Mutating an antibody Fv against the GpW protein of Hyphomicrobiales

The target, GpW, has the sequence: MAWTQADIDALKRAIKTGARRVEYGSGETKRVVDYRSLAEMKEILADMEDEVAGPLAPQRTAITQFSRD

The starting Fv is: VH: QVQLVQSGAEVKKPGASVKVSCKASGYTFTSYVIHWVRQAPGQGLEWMGTIEPKYGILNYAQKFQGRVSMTRDTSTSTVYMELSSLRYEDTAVYYCARGPYDLDDDDDLTIDDGLGYWGQGTLVTVSS VL: QSVLTQPASVSGSPGQSITISCTGTSSDGDEWYGFSWYQQHPGKAPKLMIYEYSERASGVSSRFSGSKSGNTASLTISGLQAEDEADYYCFSFHFSAGYVFGGGTKLTVL

Predicted starting complex, target first:
Amino acid sequence: MAWTQADIDALKRAIKTGARRVEYGSGETKRVVDYRSLAEMKEILADMEDEVAGPLAPQRTAITQFSRD
Amino acid sequence: QVQLVQSGAEVKKPGASVKVSCKASGYTFTSYVIHWVRQAPGQGLEWMGTIEPKYGILNYAQKFQGRVSMTRDTSTSTVYMELSSLRYEDTAVYYCARGPYDLDDDDDLTIDDGLGYWGQGTLVTVSS
Amino acid sequence: QSVLTQPASVSGSPGQSITISCTGTSSDGDEWYGFSWYQQHPGKAPKLMIYEYSERASGVSSRFSGSKSGNTASLTISGLQAEDEADYYCFSFHFSAGYVFGGGTKLTVL
Repeated sequence: MAWTQADIDALKRAIKTGARRVEYGSGETKRVVDYRSLAEMKEILADMEDEVAGPLAPQRTAITQFSRD
Repeated sequence: QVQLVQSGAEVKKPGASVKVSCKASGYTFTSYVIHWVRQAPGQGLEWMGTIEPKYGILNYAQKFQGRVSMTRDTSTSTVYMELSSLRYEDTAVYYCARGPYDLDDDDDLTIDDGLGYWGQGTLVTVSS
Repeated sequence: QSVLTQPASVSGSPGQSITISCTGTSSDGDEWYGFSWYQQHPGKAPKLMIYEYSERASGVSSRFSGSKSGNTASLTISGLQAEDEADYYCFSFHFSAGYVFGGGTKLTVL
């Protein structure tokens, strides 16, 4: 499934609340994702915004990668 | 004028639960988050959790996960914090504090800070 | 013990400047977000002094300033006055720890 503006908004709300668990969709299509890091959430957010905006998207600043093993 | 008015002091026995209310006024209730912070006698400040009031998004401190429940009622502009299975060490003053929640920021996504408005505090005493 | 480290106490004489540090523990490549500072007098709720690293809250004296370098935030109080004697807390966010208050610093004005 493709990302939507509603998914972007849900991820932004979670980040701004400090929540690592994000609920996407509603009703029967509701899904929950538990993210491992803020870097992961920011990387996915950038991907979401590029997908939703398509070829006309403004160029994004590079996302800082964070790896924890 | 922004105000956060909390419910009155409580005395509880170990094992009981307490529910503290925080009524907000003077601002758009759904435009800010509410943090709960406690302070045991002679101790520092301890963050317990955050509730986002429009969508009910929760972020609990790991220490309280499983014992704390934060809820809100948007029709009365009130948030609630319930702490269960009370212990003697839960004796503290419990504060609600308003935190920023700016989703329209065009800058890089960052965690906003600044708890500018605090409730008066609610003393919860856990004793036999 | 807090993962945000503050000195337990600092002291200064009236008119001097003092600095209170607040250092987050490091993890690989990660940061602490949104340092803010709170003043608390005995029996009172905390008062926001500095937010977003260096922004002064409304009504706070220009004697208070904040800065950040790496994972260390600093609160500087210049022109120290008797009423500055209080406890000071930093507050920040780290993904693995959540929101965290520092352990607090007691400022004594001698």

The site centres on GpW's helical R13 to T17 and the following loop, G18 to R20. VH covers the helix, while VL reaches the loop and a patch around L38. Binder residues are marked VH or VL, unmarked residues are the target's, and numbering is sequential along each chain. Every structure and outcome reflects a computed view of the interface, not a laboratory measurement.

Round 1 introduces VH K54Y/T110W, which strengthens the predicted interaction. VH K54 has no stable contact, whereas tyrosine lies against R13, plausibly a better neighbour for arginine than another positive charge. VH W110 only grazes K16, losing the threonine's backbone hydrogen bond, and the VH D112 salt bridge to K16 also goes. This design becomes the incumbent.

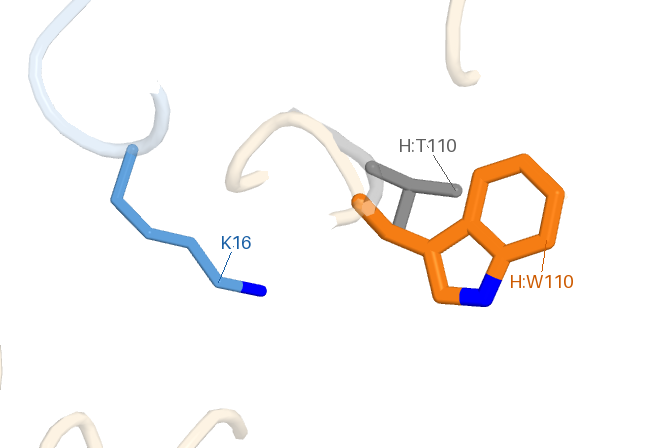
VH T110W beside K16, with the old side chain gray, the new one orange and the target blue. The close-ups each come from a single predicted structure, whose polar contacts are dashed; the text follows the consensus of the predictions, so the two can differ.

Once VH Y55N/D108W and VL F93T are introduced in round 2, the Fv becomes a weaker predicted binder. VH W108 reaches K12, L45 and I63, but VH N55 gives up the tyrosine's hydrogen bond to D9 and its packing along the helix, and VL T93 merely brushes G18. The pose shifts, no single cause can be isolated, and the incumbent stays.

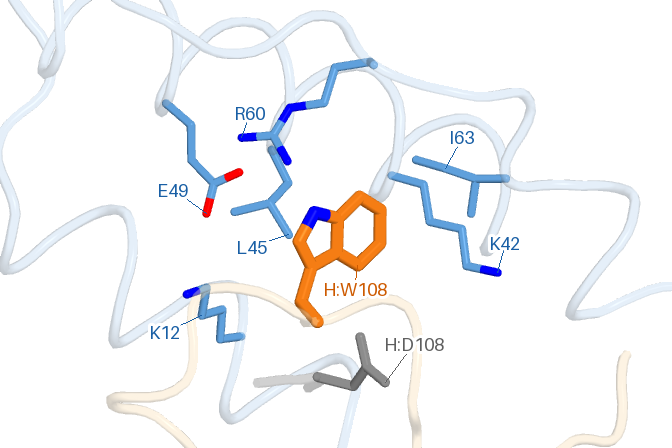
VH D108W near K12, L45 and I63, with the old binder laid onto the new pose.

For VH Y54K/W110L, in round 3, predicted affinity is essentially unaltered. The restored lysine loses the packing against R13, and leucine skims K16 as tryptophan does. Opposing effects may cancel here, and neither mutation is kept.

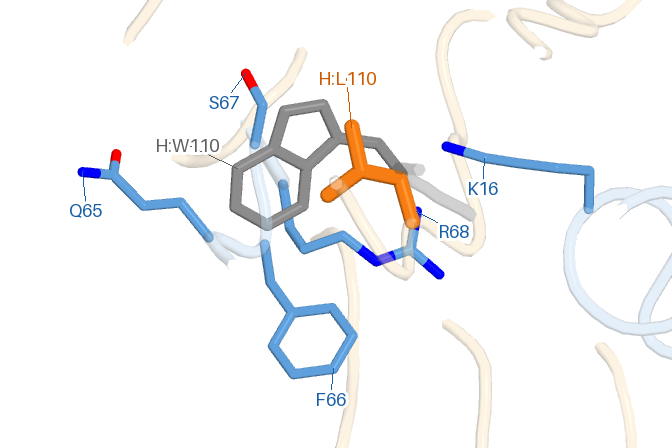
VH W110L near K16 and Q65 to R68, with the old binder laid onto the new pose.

Under VL F93L/Y99P, in round 4, predicted affinity moves downward. Leucine still meets G18, but proline loses the tyrosine's hydrogen bond to the K16 backbone, and VH Y54 leaves R13. Proline may distort the loop, or the smaller side chains may fill the site less well. The pair is discarded.

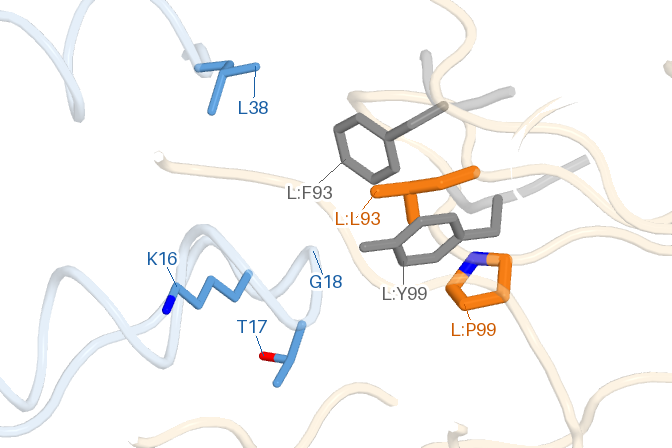
VL F93L/Y99P with K16, T17, G18 and L38.

Round 5 tests VH W110F/D112N, which leaves the predicted interaction about as strong as before. Phenylalanine remains marginal at K16, while VH N112 turns the aspartate's slight contact into hydrogen bonding with the K16 backbone. The added bonding brings no evident benefit, and the incumbent stands.

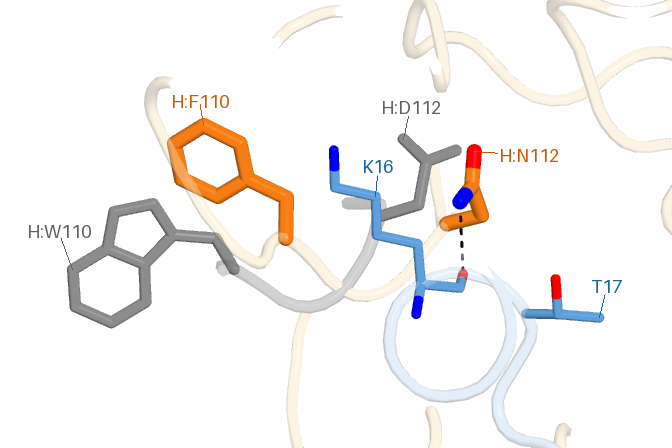
VH W110F/D112N with K16 and T17.

Once VH W110T is made in round 6, the Fv becomes a tighter predicted binder. Either side chain only grazes K16, but with threonine the backbones of VH D105 and VH D112 hydrogen-bond to it, suggesting that the loop settles better without the bulky ring. The new incumbent differs from the start only by VH K54Y, which therefore accounts for the net gain so far.

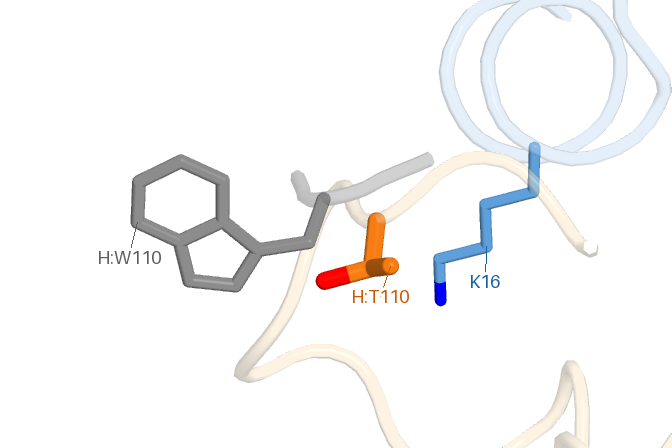
VH W110T beside K16.

For VH P100L with VL Y99F, in round 7, predicted affinity is improved. VH position 100 has no lasting contact before or after, and VL F99 touches T17 more lightly than tyrosine does. Elsewhere, VH Y55 hydrogen-bonds to D9 and VH N59 to the T17 backbone, so the benefit may be indirect. Both mutations are carried forward.

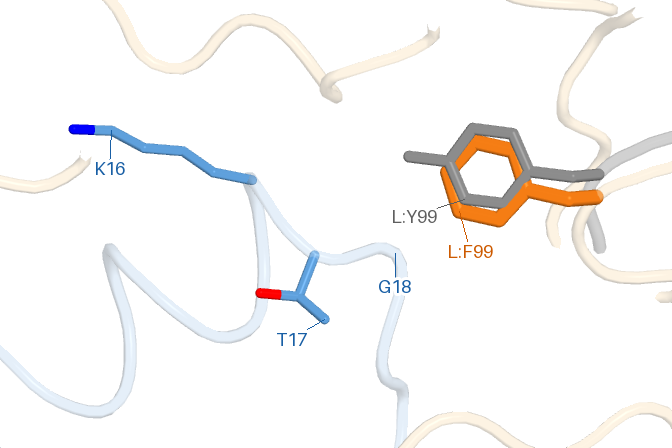
VL Y99F with K16, T17 and G18.

Under VL F95M, in round 8, computed affinity hardly moves. Phenylalanine spreads across R20, Y35 to L38 and M41, whereas methionine retains only R20 and L38. The ring's wider coverage appears dispensable, though the incumbent keeps it.

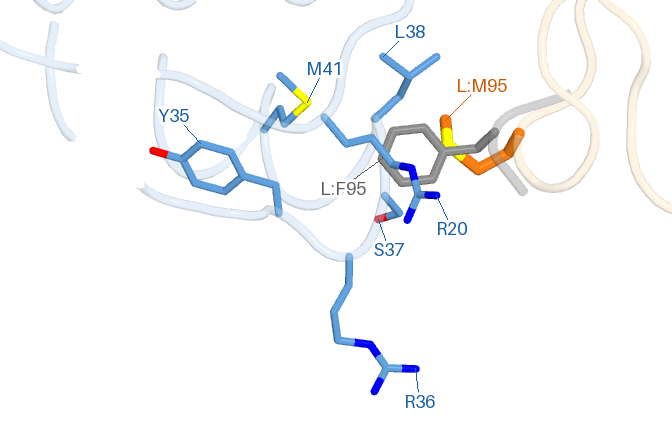
VL F95M with R20, Y35 to L38 and M41.

Round 9 pairs VH N59Q with VL F93Y and leaves modelled binding much as it is. The longer glutamine moves its hydrogen bonds from the backbone of T17 and G18 to that of G18 and A19, and the tyrosine adds bonding to the G18 backbone. This loop seems to accept several arrangements of polar partners. Neither mutation is retained.

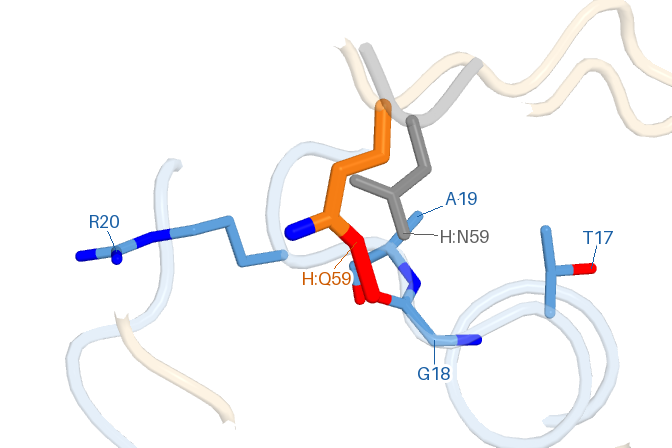
VH N59Q beside T17 to R20.

Once VH E52Y/I111F is introduced in round 10, the Fv becomes a far weaker predicted binder. Tyrosine still rests on R13 but forfeits the glutamate's salt bridge to it and its packing against T17. VH F111 keeps L38 and adds G18. The lost charge pairing is a plausible cause, although crowding by either ring could contribute, and the pair is rejected.

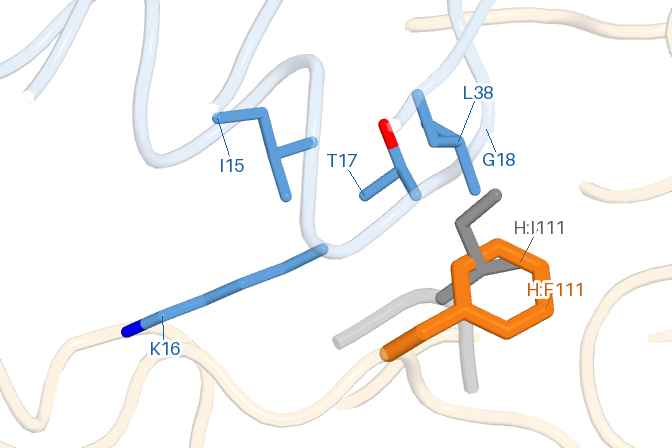
VH I111F near I15 to G18 and L38, with the old binder laid onto the new pose.

For VH Y55K, in round 11, expected affinity is about the same. Lysine lies along D9, A10 and R13 as tyrosine does, without the hydrogen bond to D9. Covering this face of the helix may matter more than that bond. The incumbent is unchanged.

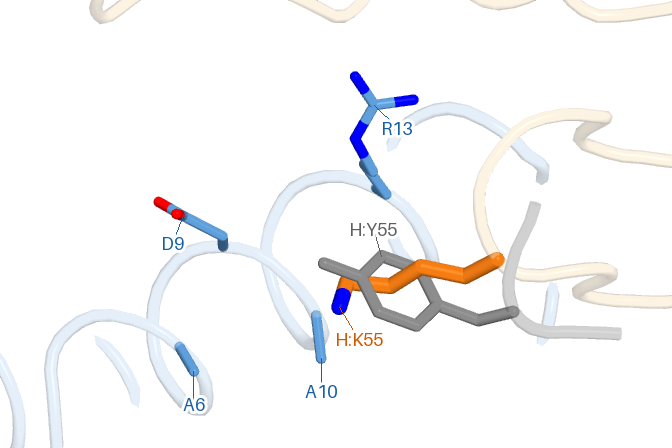
VH Y55K with A6, D9, A10 and R13.

Under VH D105G, in round 12, predicted affinity stays roughly level. The backbone hydrogen bond to K16 fades to a glancing contact, while VH D107 gains a salt bridge to that lysine. The acidic loop may compensate for the loss, but the glycine is not adopted.

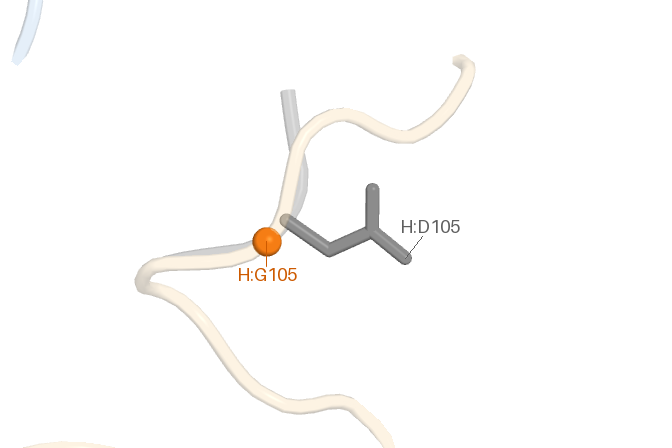
VH D105G, with no target residue close enough to be drawn.

Round 13 brings VL F95Y/S96F, which has little effect on the predicted strength of the interaction. Tyrosine keeps much of the phenylalanine's footprint, losing Y35 and M41 but hydrogen-bonding to the S37 backbone. VL position 96 makes no persistent contact in either form. The incumbent remains.

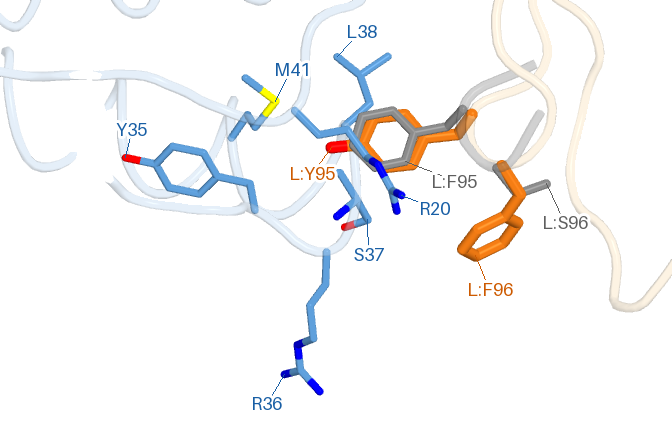
VL F95Y/S96F with R20, Y35 to L38 and M41.

Once VH T30Q and VL F95D are introduced in round 14, predicted binding is neither clearly tighter nor weaker. VH Q30 preserves the hydrogen bond to R13, as expected of a bond made through the backbone. VL D95 trades broad packing for contact with S37 and a hydrogen bond to the L38 backbone, again suggesting a tolerant position. Both are set aside.

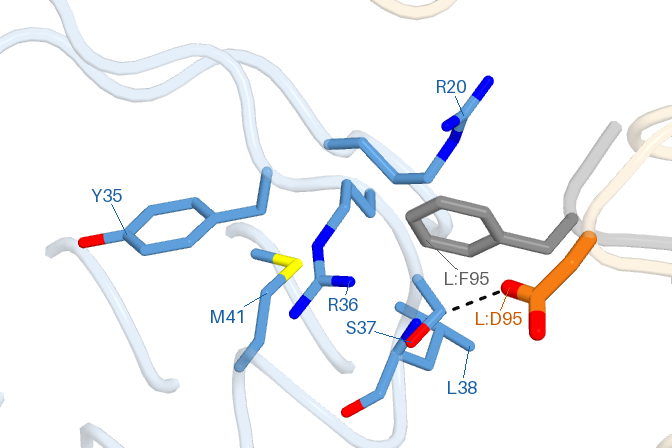
VL F95D with R20, Y35 to L38 and M41.

For VH I57P/D112Y, in round 15, predicted affinity is severely compromised. Proline abandons the isoleucine's packing against R13 and A14 and only skims T17 and A19, while VH Y112 loses the main-chain hydrogen bond with K16. Either proline's rigidity or tyrosine's bulk could displace a contacting loop, and the pair is dropped.

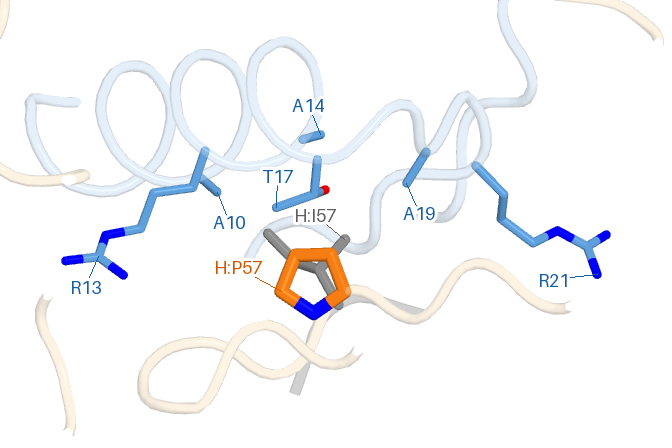
VH I57P with A10, R13, A14, T17, A19 and R21.

Under VH G56V/D113T with VL A97R, in round 16, predicted affinity moves upward. None of these positions holds a stable contact before or after. VH L103 gains packing against T17 and VL F99 against G18, but hydrogen bonds to D9 and T17 disappear, so the contacts do not readily explain the gain. All three mutations are kept.

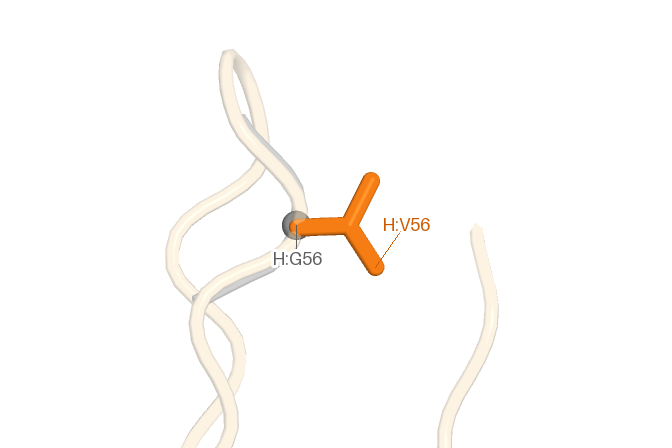
VH G56V, with no target residue near enough to be shown.

The best design overall carries VH K54Y/G56V/P100L/D113T and VL A97R/Y99F. It is predicted to bind far better than the start, and its interface is modelled with confidence.

Its sequence is: VH: QVQLVQSGAEVKKPGASVKVSCKASGYTFTSYVIHWVRQAPGQGLEWMGTIEPYYVILNYAQKFQGRVSMTRDTSTSTVYMELSSLRYEDTAVYYCARGLYDLDDDDDLTIDTGLGYWGQGTLVTVSS VL: QSVLTQPASVSGSPGQSITISCTGTSSDGDEWYGFSWYQQHPGKAPKLMIYEYSERASGVSSRFSGSKSGNTASLTISGLQAEDEADYYCFSFHFSRGFVFGGGTKLTVL

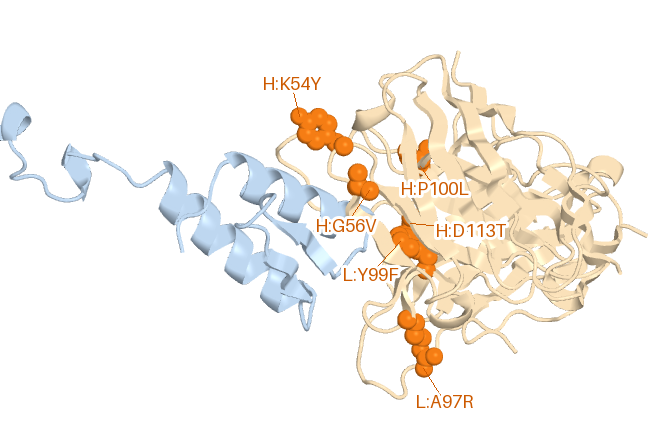
The final complex, with GpW pale blue, the Fv pale orange and side chains that differ from the start as orange spheres.

The predictions favor a binder that surrounds R13 with acidic and packing side chains: VH E52 and VH D104 for salt bridges, tyrosine at VH position 54, and aliphatic VH I57 and VH L103. VH position 55 covers the helix with either tyrosine or lysine. K16 is held by the backbone of VH L103, D105 and D112, with threonine preferred to tryptophan at nearby VH position 110. Around T17 and G18, the favored design places an amide at VH position 59 and aromatic rings at VL positions 93 and 99. VL position 95, despite its broad contacts, accepts aromatic, aliphatic and acidic residues.

The changes to avoid are those that remove the acid at VH position 52, put proline at VH position 57 or VL position 99, shrink VH Y55 or VL F93, or add large rings at VH positions 108, 111 or 112. Each lowers predicted affinity in combination with other mutations, so its individual cost remains uncertain.